# A helical minibinder for a DUF952 domain-containing protein

A phenylalanine on one of the target's helices presents its aromatic ring to both helices of a 67-residue minibinder. The target is a DUF952 domain-containing protein from an Actinomycetes bacterium, and the site also includes a pair of histidines and several proline-containing loops.

Target sequence: MAVVLHLMPAAAWSALADGEPITNASLDTEGFIHCTDEPRVMLLVANAFYTSLPGAFIVARVDTDRLTSRCVWEAPAHISDTGQALAPQFPHVYGPIDRVAVIGTQAMVRDETGAFVGYESVAK

Starting binder: MSDKKLEEMKEMRFAYIMMSLLEPQISKFLQAIDQTDDPDELEKIEKKYNKGVKELRKRKKKYLEEQ

Predicted starting complex, target first:
Amino acid sequence: MAVVLHLMPAAAWSALADGEPITNASLDTEGFIHCTDEPRVMLLVANAFYTSLPGAFIVARVDTDRLTSRCVWEAPAHISDTGQALAPQFPHVYGPIDRVAVIGTQAMVRDETGAFVGYESVAK
Amino acid sequence: MSDKKLEEMKEMRFAYIMMSLLEPQISKFLQAIDQTDDPDELEKIEKKYNKGVKELRKRKKKYLEEQ
Repeated sequence: MAVVLHLMPAAAWSALADGEPITNASLDTEGFIHCTDEPRVMLLVANAFYTSLPGAFIVARVDTDRLTSRCVWEAPAHISDTGQALAPQFPHVYGPIDRVAVIGTQAMVRDETGAFVGYESVAK
Repeated sequence: MSDKKLEEMKEMRFAYIMMSLLEPQISKFLQAIDQTDDPDELEKIEKKYNKGVKELRKRKKKYLEEQ
């Protein structure tokens, strides 16, 4: 079982109907949804593009064995052939992420500037 | 829908579609930090990554102005 991570607004997660899969614009433009498989890498993603957006963000934990869409680890585009062979890969989900594949969510912690500084601890 | 809310939706759309440009920046950064323990080299690698991300954020500003 491989678990991959997908970043999304908490409000968008809460707005999903029962059984509604996760979709976003990258499906239309690239044919797949971007994920990561390391929490530290997700912090890099969050801090690159999401700090100016208000509100809470969650990381969806996705069990790839429960997906109906293909999940493929691929090197990033536009890296040289030699660089692609050595480059860390990213999981890409070629289709919607099934709601049943989301086995948990974890809220991200932001500071007063909007920067992402970690993940909310599980209390209790 | 308010103008602020629409702007936030466009920014969110940008973030999702621009992951293809961010991934190589992260991949190069991770690969580079694995190849050295020298603090001076690590600082240079971090500055290069931050500069690359800053350039991608400038593209966001142009994207939002064109929408």

All structures and binding effects here are computed and would need testing by experiment. Substitutions are always in the binder, and each candidate is made from, and compared with, the best design so far.

## The first helix and its partners

The first candidate changes Tyr16 to Glu and Arg57 to His, and predicted binding is weaker. Glu16 keeps the tyrosine's contact with target Asn24 and adds a hydrogen bond to the Ala25 backbone. On the second helix, however, Arg57 bonds to the backbone of both target Asn47 and Ala48, while the shorter histidine reaches only Ala48. Binder Ser27 also loses its bond to the Pro88 backbone.

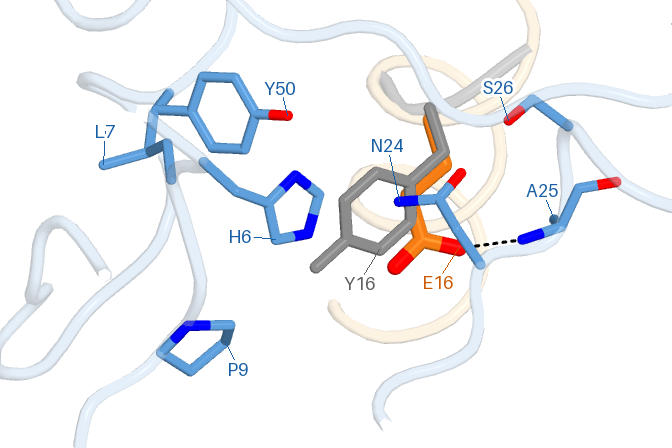
Tyr16 to Glu near target Asn24 and Ala25, with the old side chain gray, the new one orange and target residues blue. Throughout, dashed lines are the polar contacts of just the one model drawn; the description keeps to bonds found in a majority of the models.

With Glu11 to Leu, Pro24 to Tyr and Ile26 to Arg, the candidate ranks far lower. It has no reliable pose, so only the old contacts offer clues. Leucine cannot make Glu11's hydrogen bond to target Ser52, tyrosine is much bulkier than the proline against Pro76, and arginine brings charge to a nonpolar contact with Leu44 and Phe90.

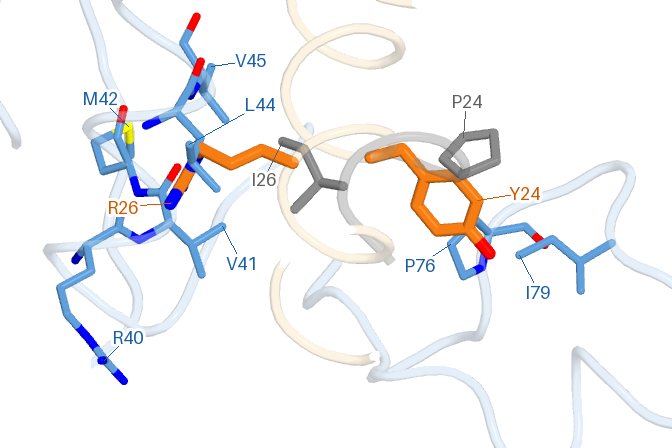
Pro24 to Tyr and Ile26 to Arg, laid onto the earlier pose, near target Leu44, Val45 and Pro76.

Changing Glu8 to Asp and Tyr16 to Phe gives a poorer predicted binder. Both keep their target partners, Leu53 and Pro54 for Asp8 and Asn24 for Phe16. Binder Met12, which lies between them, loses contact with Tyr50 and Phe57, so the cost may be indirect.

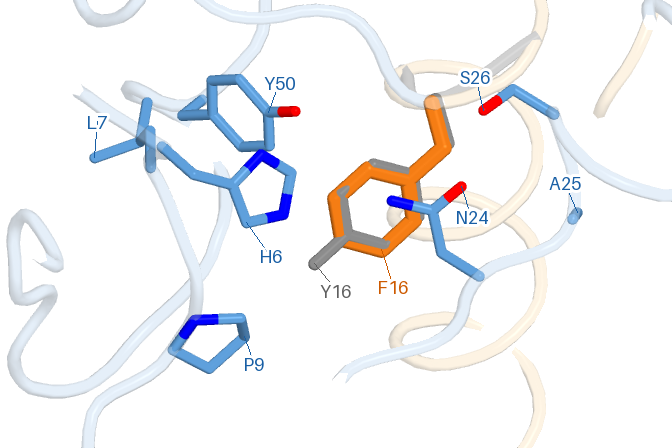
Tyr16 to Phe beside target Asn24 and Ala25.

When Ile26 goes to Met, Ser27 to Thr and Leu56 to Tyr, the modelled interface deteriorates sharply. The binder's placement becomes uncertain. The original residues fit against target Leu44 and Phe90, Pro76 and Pro88, and Phe49 respectively, and the new shapes may not suit those spaces.

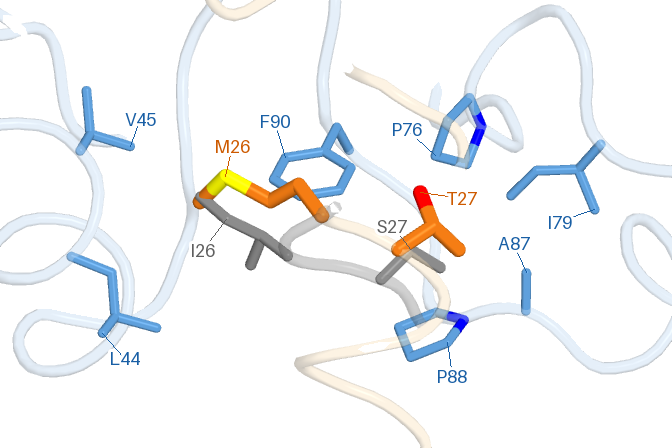
Ile26 to Met and Ser27 to Thr, overlaid on the earlier pose, with target Leu44, Pro76, Pro88 and Phe90.

Glu8 to Trp, Ala15 to Met, Ile17 to Val and Lys28 to Met together make predicted binding much weaker. Again, no dependable pose emerges. Ala15 sits against target Tyr50, where methionine might crowd the interface, but the other substitutions also alter contacting residues and could be responsible.

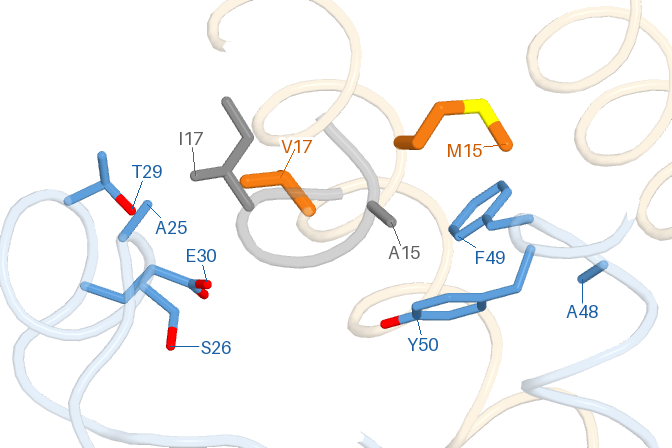
Ala15 to Met and Ile17 to Val, placed on the earlier pose, near target Ala25, Thr29 and Tyr50.

## Around target Glu30 and Phe49

A candidate with Ile17 to Val, Met18 to Ile and Ser20 to Lys ranks much lower. Its pose is unresolved. Ser20 originally donates a hydrogen bond to target Glu30, and lysine, despite its complementary charge, may be too long for that spot. Met18's contact with Phe49 could also suffer from isoleucine's branching.

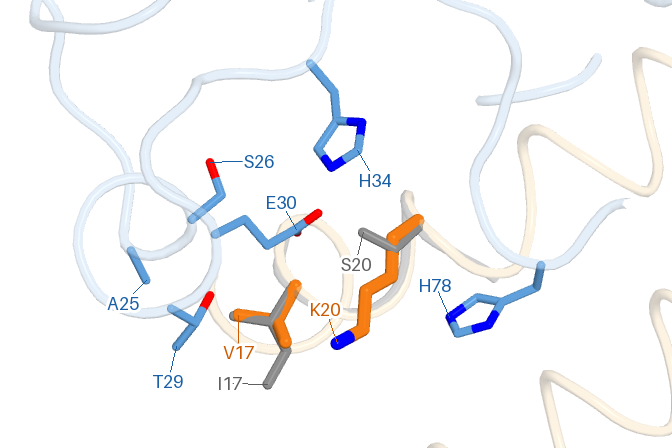
Ile17 to Val and Ser20 to Lys near target Thr29, Glu30 and His34.

The modelled interaction gets much weaker with Ser20 to Gln and binder Tyr49 to Phe. The new phenylalanine still meets target Leu44. Gln20 touches Glu30 without hydrogen bonding to it, and binder Ser27 loses its bond to Pro88, suggesting that serine's short reach suits position 20.

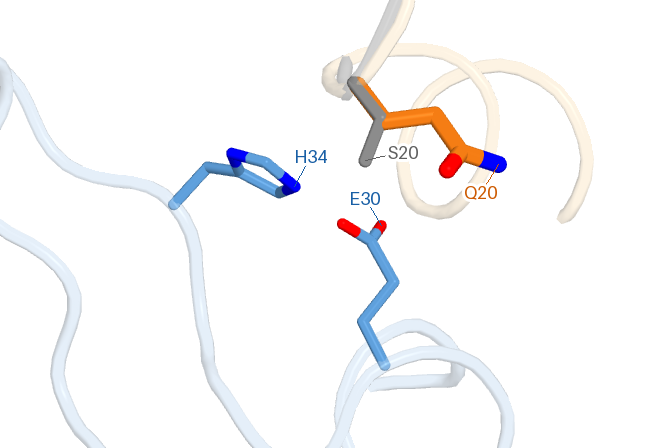
Ser20 to Gln beside target Glu30 and His34.

Arg13 to Thr with Met18 to Trp yields a far poorer predicted binder. Threonine only grazes target Ala25, on which the arginine rests, while tryptophan keeps the contact with Phe49. These small differences do not explain so large a drop.

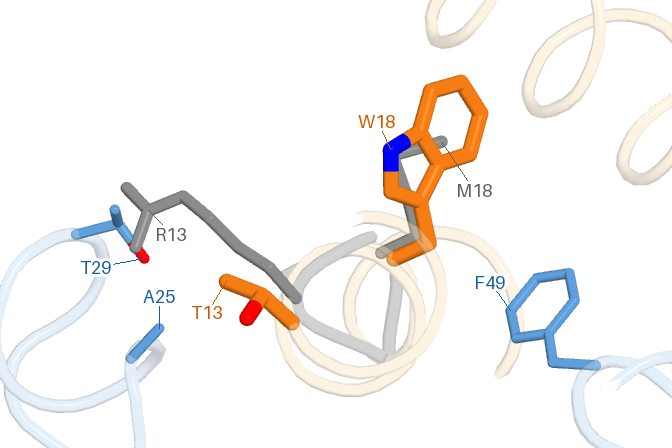
Arg13 to Thr and Met18 to Trp with target Ala25, Thr29 and Phe49.

## The target loop from Tyr50 to Pro54

Substituting Glu11 to Met and Lys28 to Tyr leaves predicted binding far weaker. Tyr28 retains the lysine's contact with target Ile79. Met11 lies against Ser52 and Leu53 but loses the hydrogen bond that the carboxylate accepts from Ser52, a plausible source of the decline.

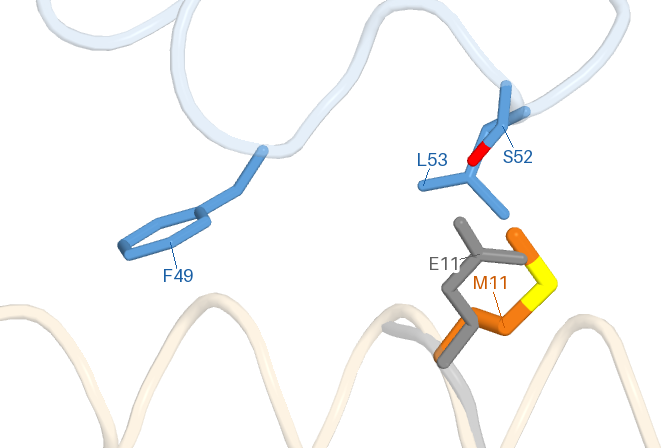
Glu11 to Met next to target Ser52 and Leu53.

The modelled interface deteriorates greatly with Glu11 to Lys, Met12 to Leu, Pro24 to Gly and Leu30 to Ala. Lys11 finds no lasting partner. Met12 reaches target Pro9, Tyr50, Leu53 and Phe57, whereas leucine only brushes Tyr50 and Leu53. The smaller Gly24 and Ala30 hardly reach Pro76 and Pro88, and binder Lys60 also releases Ser52.

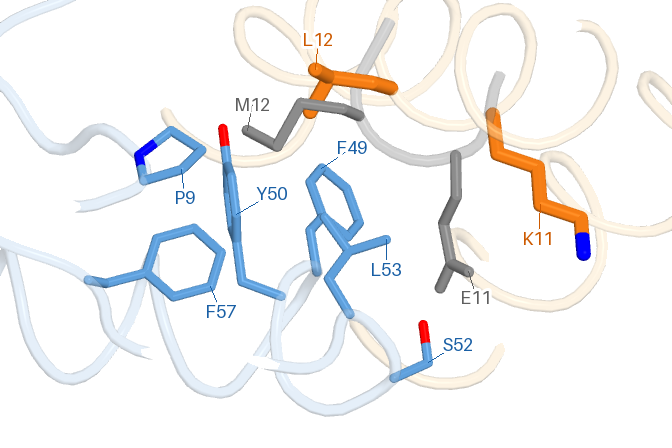
Glu11 to Lys and Met12 to Leu among target Pro9, Tyr50, Ser52, Leu53 and Phe57.

Glu8 to Met plus Leu56 to Val ranks far lower. Met8 keeps target Pro54 but loses Leu53, and Val56 still touches Phe49. Binder Met19 gains contact with Phe49, but Lys60's hydrogen bond to Ser52 disappears, which may matter more.

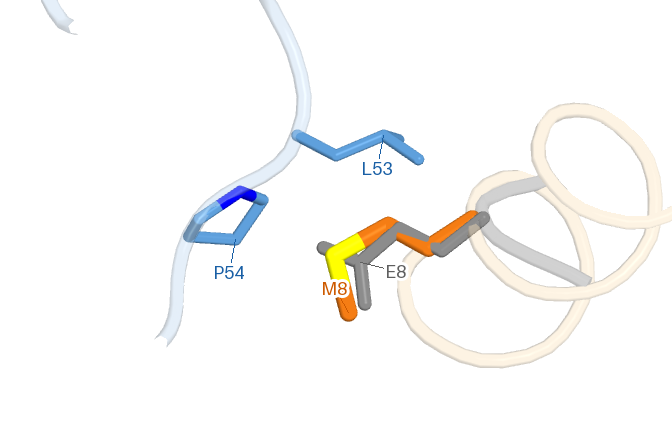
Glu8 to Met beside target Leu53 and Pro54.

## The rim and centre of the site

With Ile17 to Ala, Ile33 to Glu and Glu41 to Asp, the modelled interface improves. Ala17 gives up contact with target Ala25 and Thr29, and position 41 stays clear of the target. Where Ile33 has no steady partner, Glu33 forms a salt bridge with target Arg40. That charge pair is the likeliest benefit, though it is not tested alone. All three substitutions carry forward.

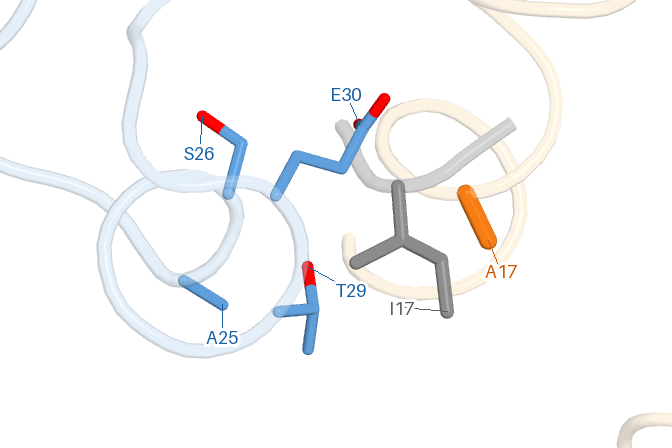
Ile17 to Ala near target Ala25 and Thr29.

Ser20 to Asp, Leu22 to Glu and Lys28 to Glu make a much poorer predicted binder. No trustworthy pose is found. Asp20 would face the like charge of target Glu30, and Glu22 would put a carboxylate where leucine nestles among Val45, Ala48 and Phe49. Both seem likely to be costly.

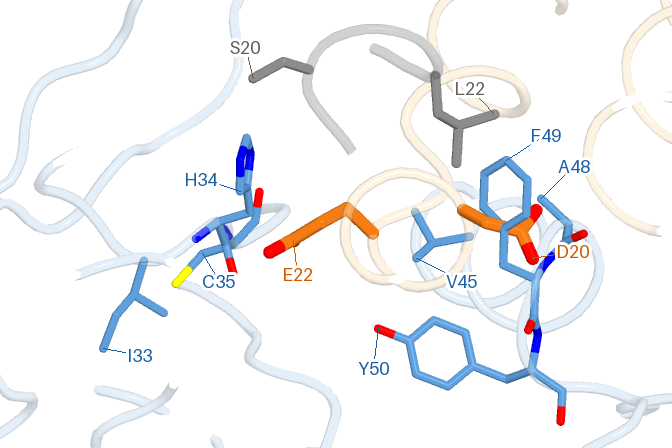
Ser20 to Asp and Leu22 to Glu, superimposed on the earlier pose, near target His34, Val45, Ala48 and Phe49.

Predicted binding is far weaker after Glu8 to Lys, Ala15 to Phe and Leu22 to Met. Lys8 leaves target Pro54, and Met22 misses Val45. Phe15 keeps Tyr50 and reaches Leu7, but binder Met12 loses Leu53 and Phe57, and Ser27 loses its bond to Pro88. The large ring may be displacing the helix.

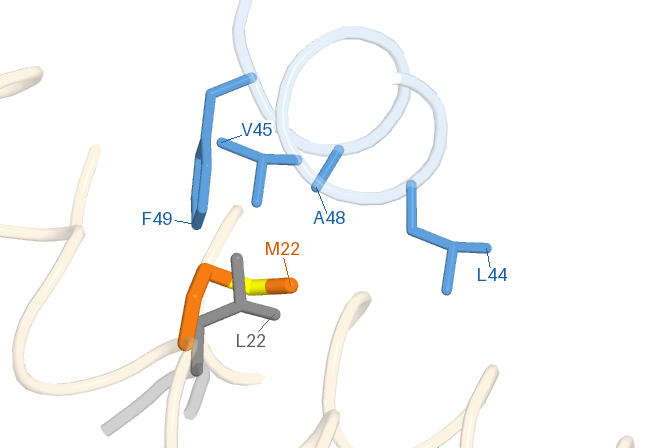
Leu22 to Met against target Val45, Ala48 and Phe49.

The candidate pairing Tyr16 to Glu with Pro24 to Thr ranks higher. Glu16 still meets target Asn24, and Thr24 only skims Pro76, His78 and Ile79. Binder Ala15 gains contact with Phe49, and Met19 with Tyr50. Removing a mid-helix proline may let the helix settle, although the contacts do not establish this. Glu16 also appears in the lower-ranked first candidate, so its effect is uncertain. Both substitutions are kept.

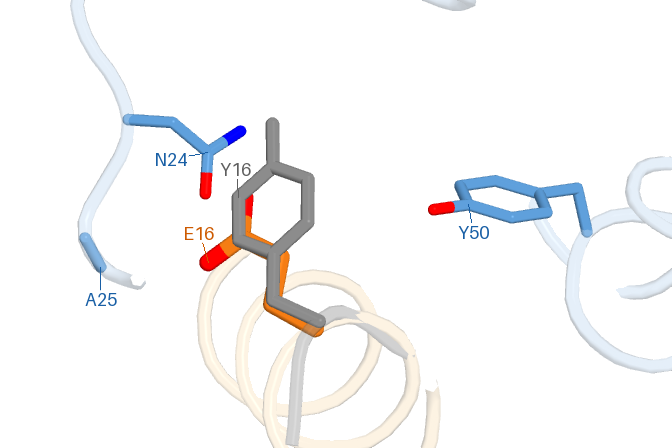
Tyr16 to Glu with target Asn24, Ala25 and Tyr50.

## Along the length of the interface

With Met12 to Tyr, Ser27 to Gly, Gln31 to Leu and Glu33 to Tyr, the modelled interaction gets far weaker. Tyr12 misses target Phe57, and Leu31 trades Pro88 for Gly83 and Leu86. Gly27 has no hydroxyl for the Pro88 backbone, and Tyr33 gives up the Arg40 salt bridge. New hydrogen bonds from binder Ser20 to His34 and Lys60 to the Phe49 backbone apparently fail to compensate.

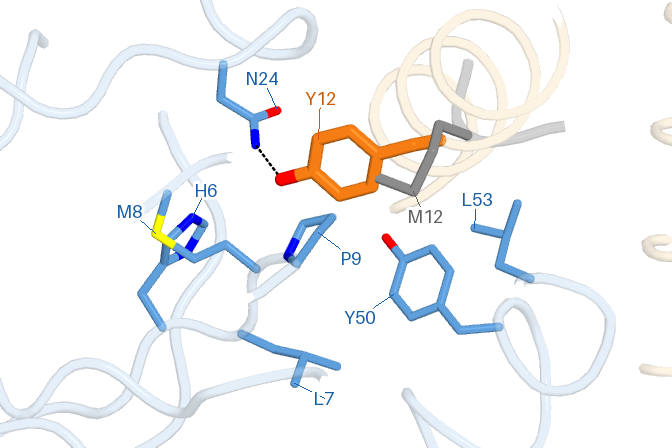
Met12 to Tyr among target Pro9, Tyr50 and Leu53.

Ala15 to Asn, Ala17 to Ile, Met18 to Asn and Lys60 to Arg produce stronger predicted binding. Asn15 still lies against target Phe49 and Tyr50 and adds a hydrogen bond to the Phe49 backbone. Arg60 bonds to that backbone too, while keeping Ser52. The restored Ile17 regains Ala25 and Thr29, and binder Glu16 bonds to the Ala25 backbone. These gains probably outweigh the looser packing on Phe49, which Asn18 scarcely reaches and binder Phe14 and Arg57 leave. All four carry forward.

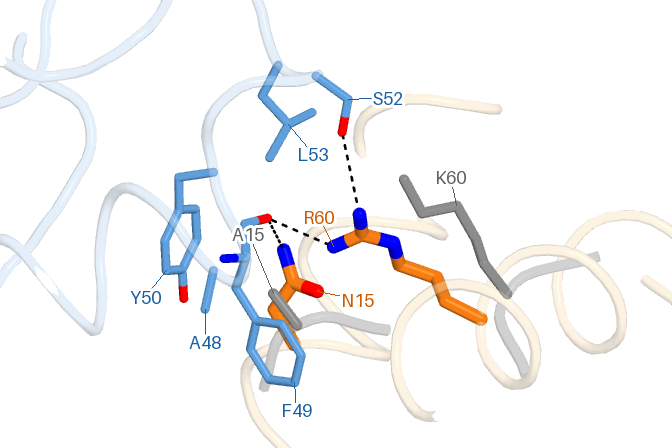
Ala15 to Asn and Lys60 to Arg around target Phe49, Tyr50 and Ser52.

Under Glu8 to Arg, Glu11 to Gly and Glu23 to Leu, the modelled interface deteriorates markedly. Arg8 and Gly11 lose hold of the target loop carrying Ser52 and Leu53, and binder Met12 slips away from its partners. Leu23 still touches Pro76 and Phe90 but cannot replace the carboxylate's hydrogen bonds to His34 and His92.

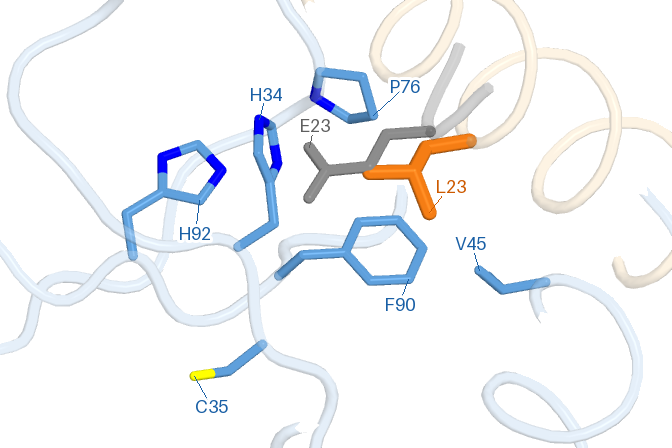
Glu23 to Leu among target His34, Pro76, Phe90 and His92.

## The resulting design

The best design overall carries Ala15 to Asn, Tyr16 to Glu, Met18 to Asn, Pro24 to Thr, Ile33 to Glu, Glu41 to Asp and Lys60 to Arg. It ranks far higher than the start, and its interface is predicted with confidence.

Final binder: MSDKKLEEMKEMRFNEINMSLLETQISKFLQAEDQTDDPDDLEKIEKKYNKGVKELRKRRKKYLEEQ

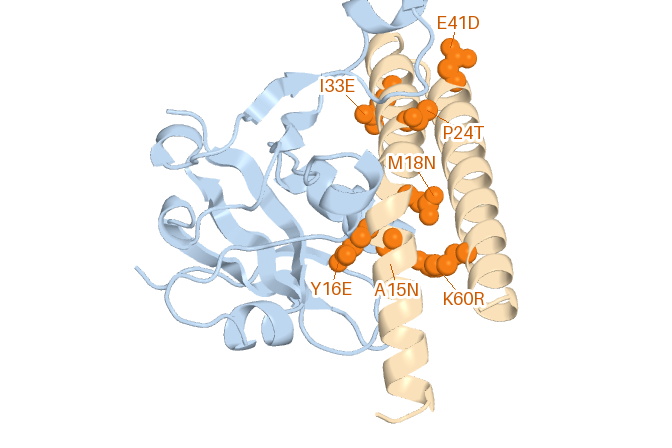
The whole final complex, with the target pale blue, the binder pale orange and side chains that differ from the start as orange spheres.

## What the predictions favor

Because substitutions come in groups, these preferences are inferences. The predictions favor a nonpolar core of binder Met12 against target Pro9, Tyr50 and Leu53, Met19 and Leu22 against Val45 and Phe49, and Ile26 against Leu44 and Phe90.

Around it, they favor polar side chains of the right reach. Binder glutamates suit position 11 for target Ser52, position 23 for His34 and His92, and position 33 for Arg40. Small serines suit position 20 for Glu30 and position 27 for the Pro88 backbone. Asn15, Arg57 and Arg60 supply hydrogen bonds to the target backbone from Asn47 to Phe49.

The changes to avoid are charge at binder positions 22 and 26, large nonpolar groups at 15, longer or acidic residues at 20, and loss of the carboxylate at 11 or 23. Every candidate that replaces Glu8 also ranks lower. A more hydrophobic side chain appears to be a poor exchange for an existing hydrogen bond on this target.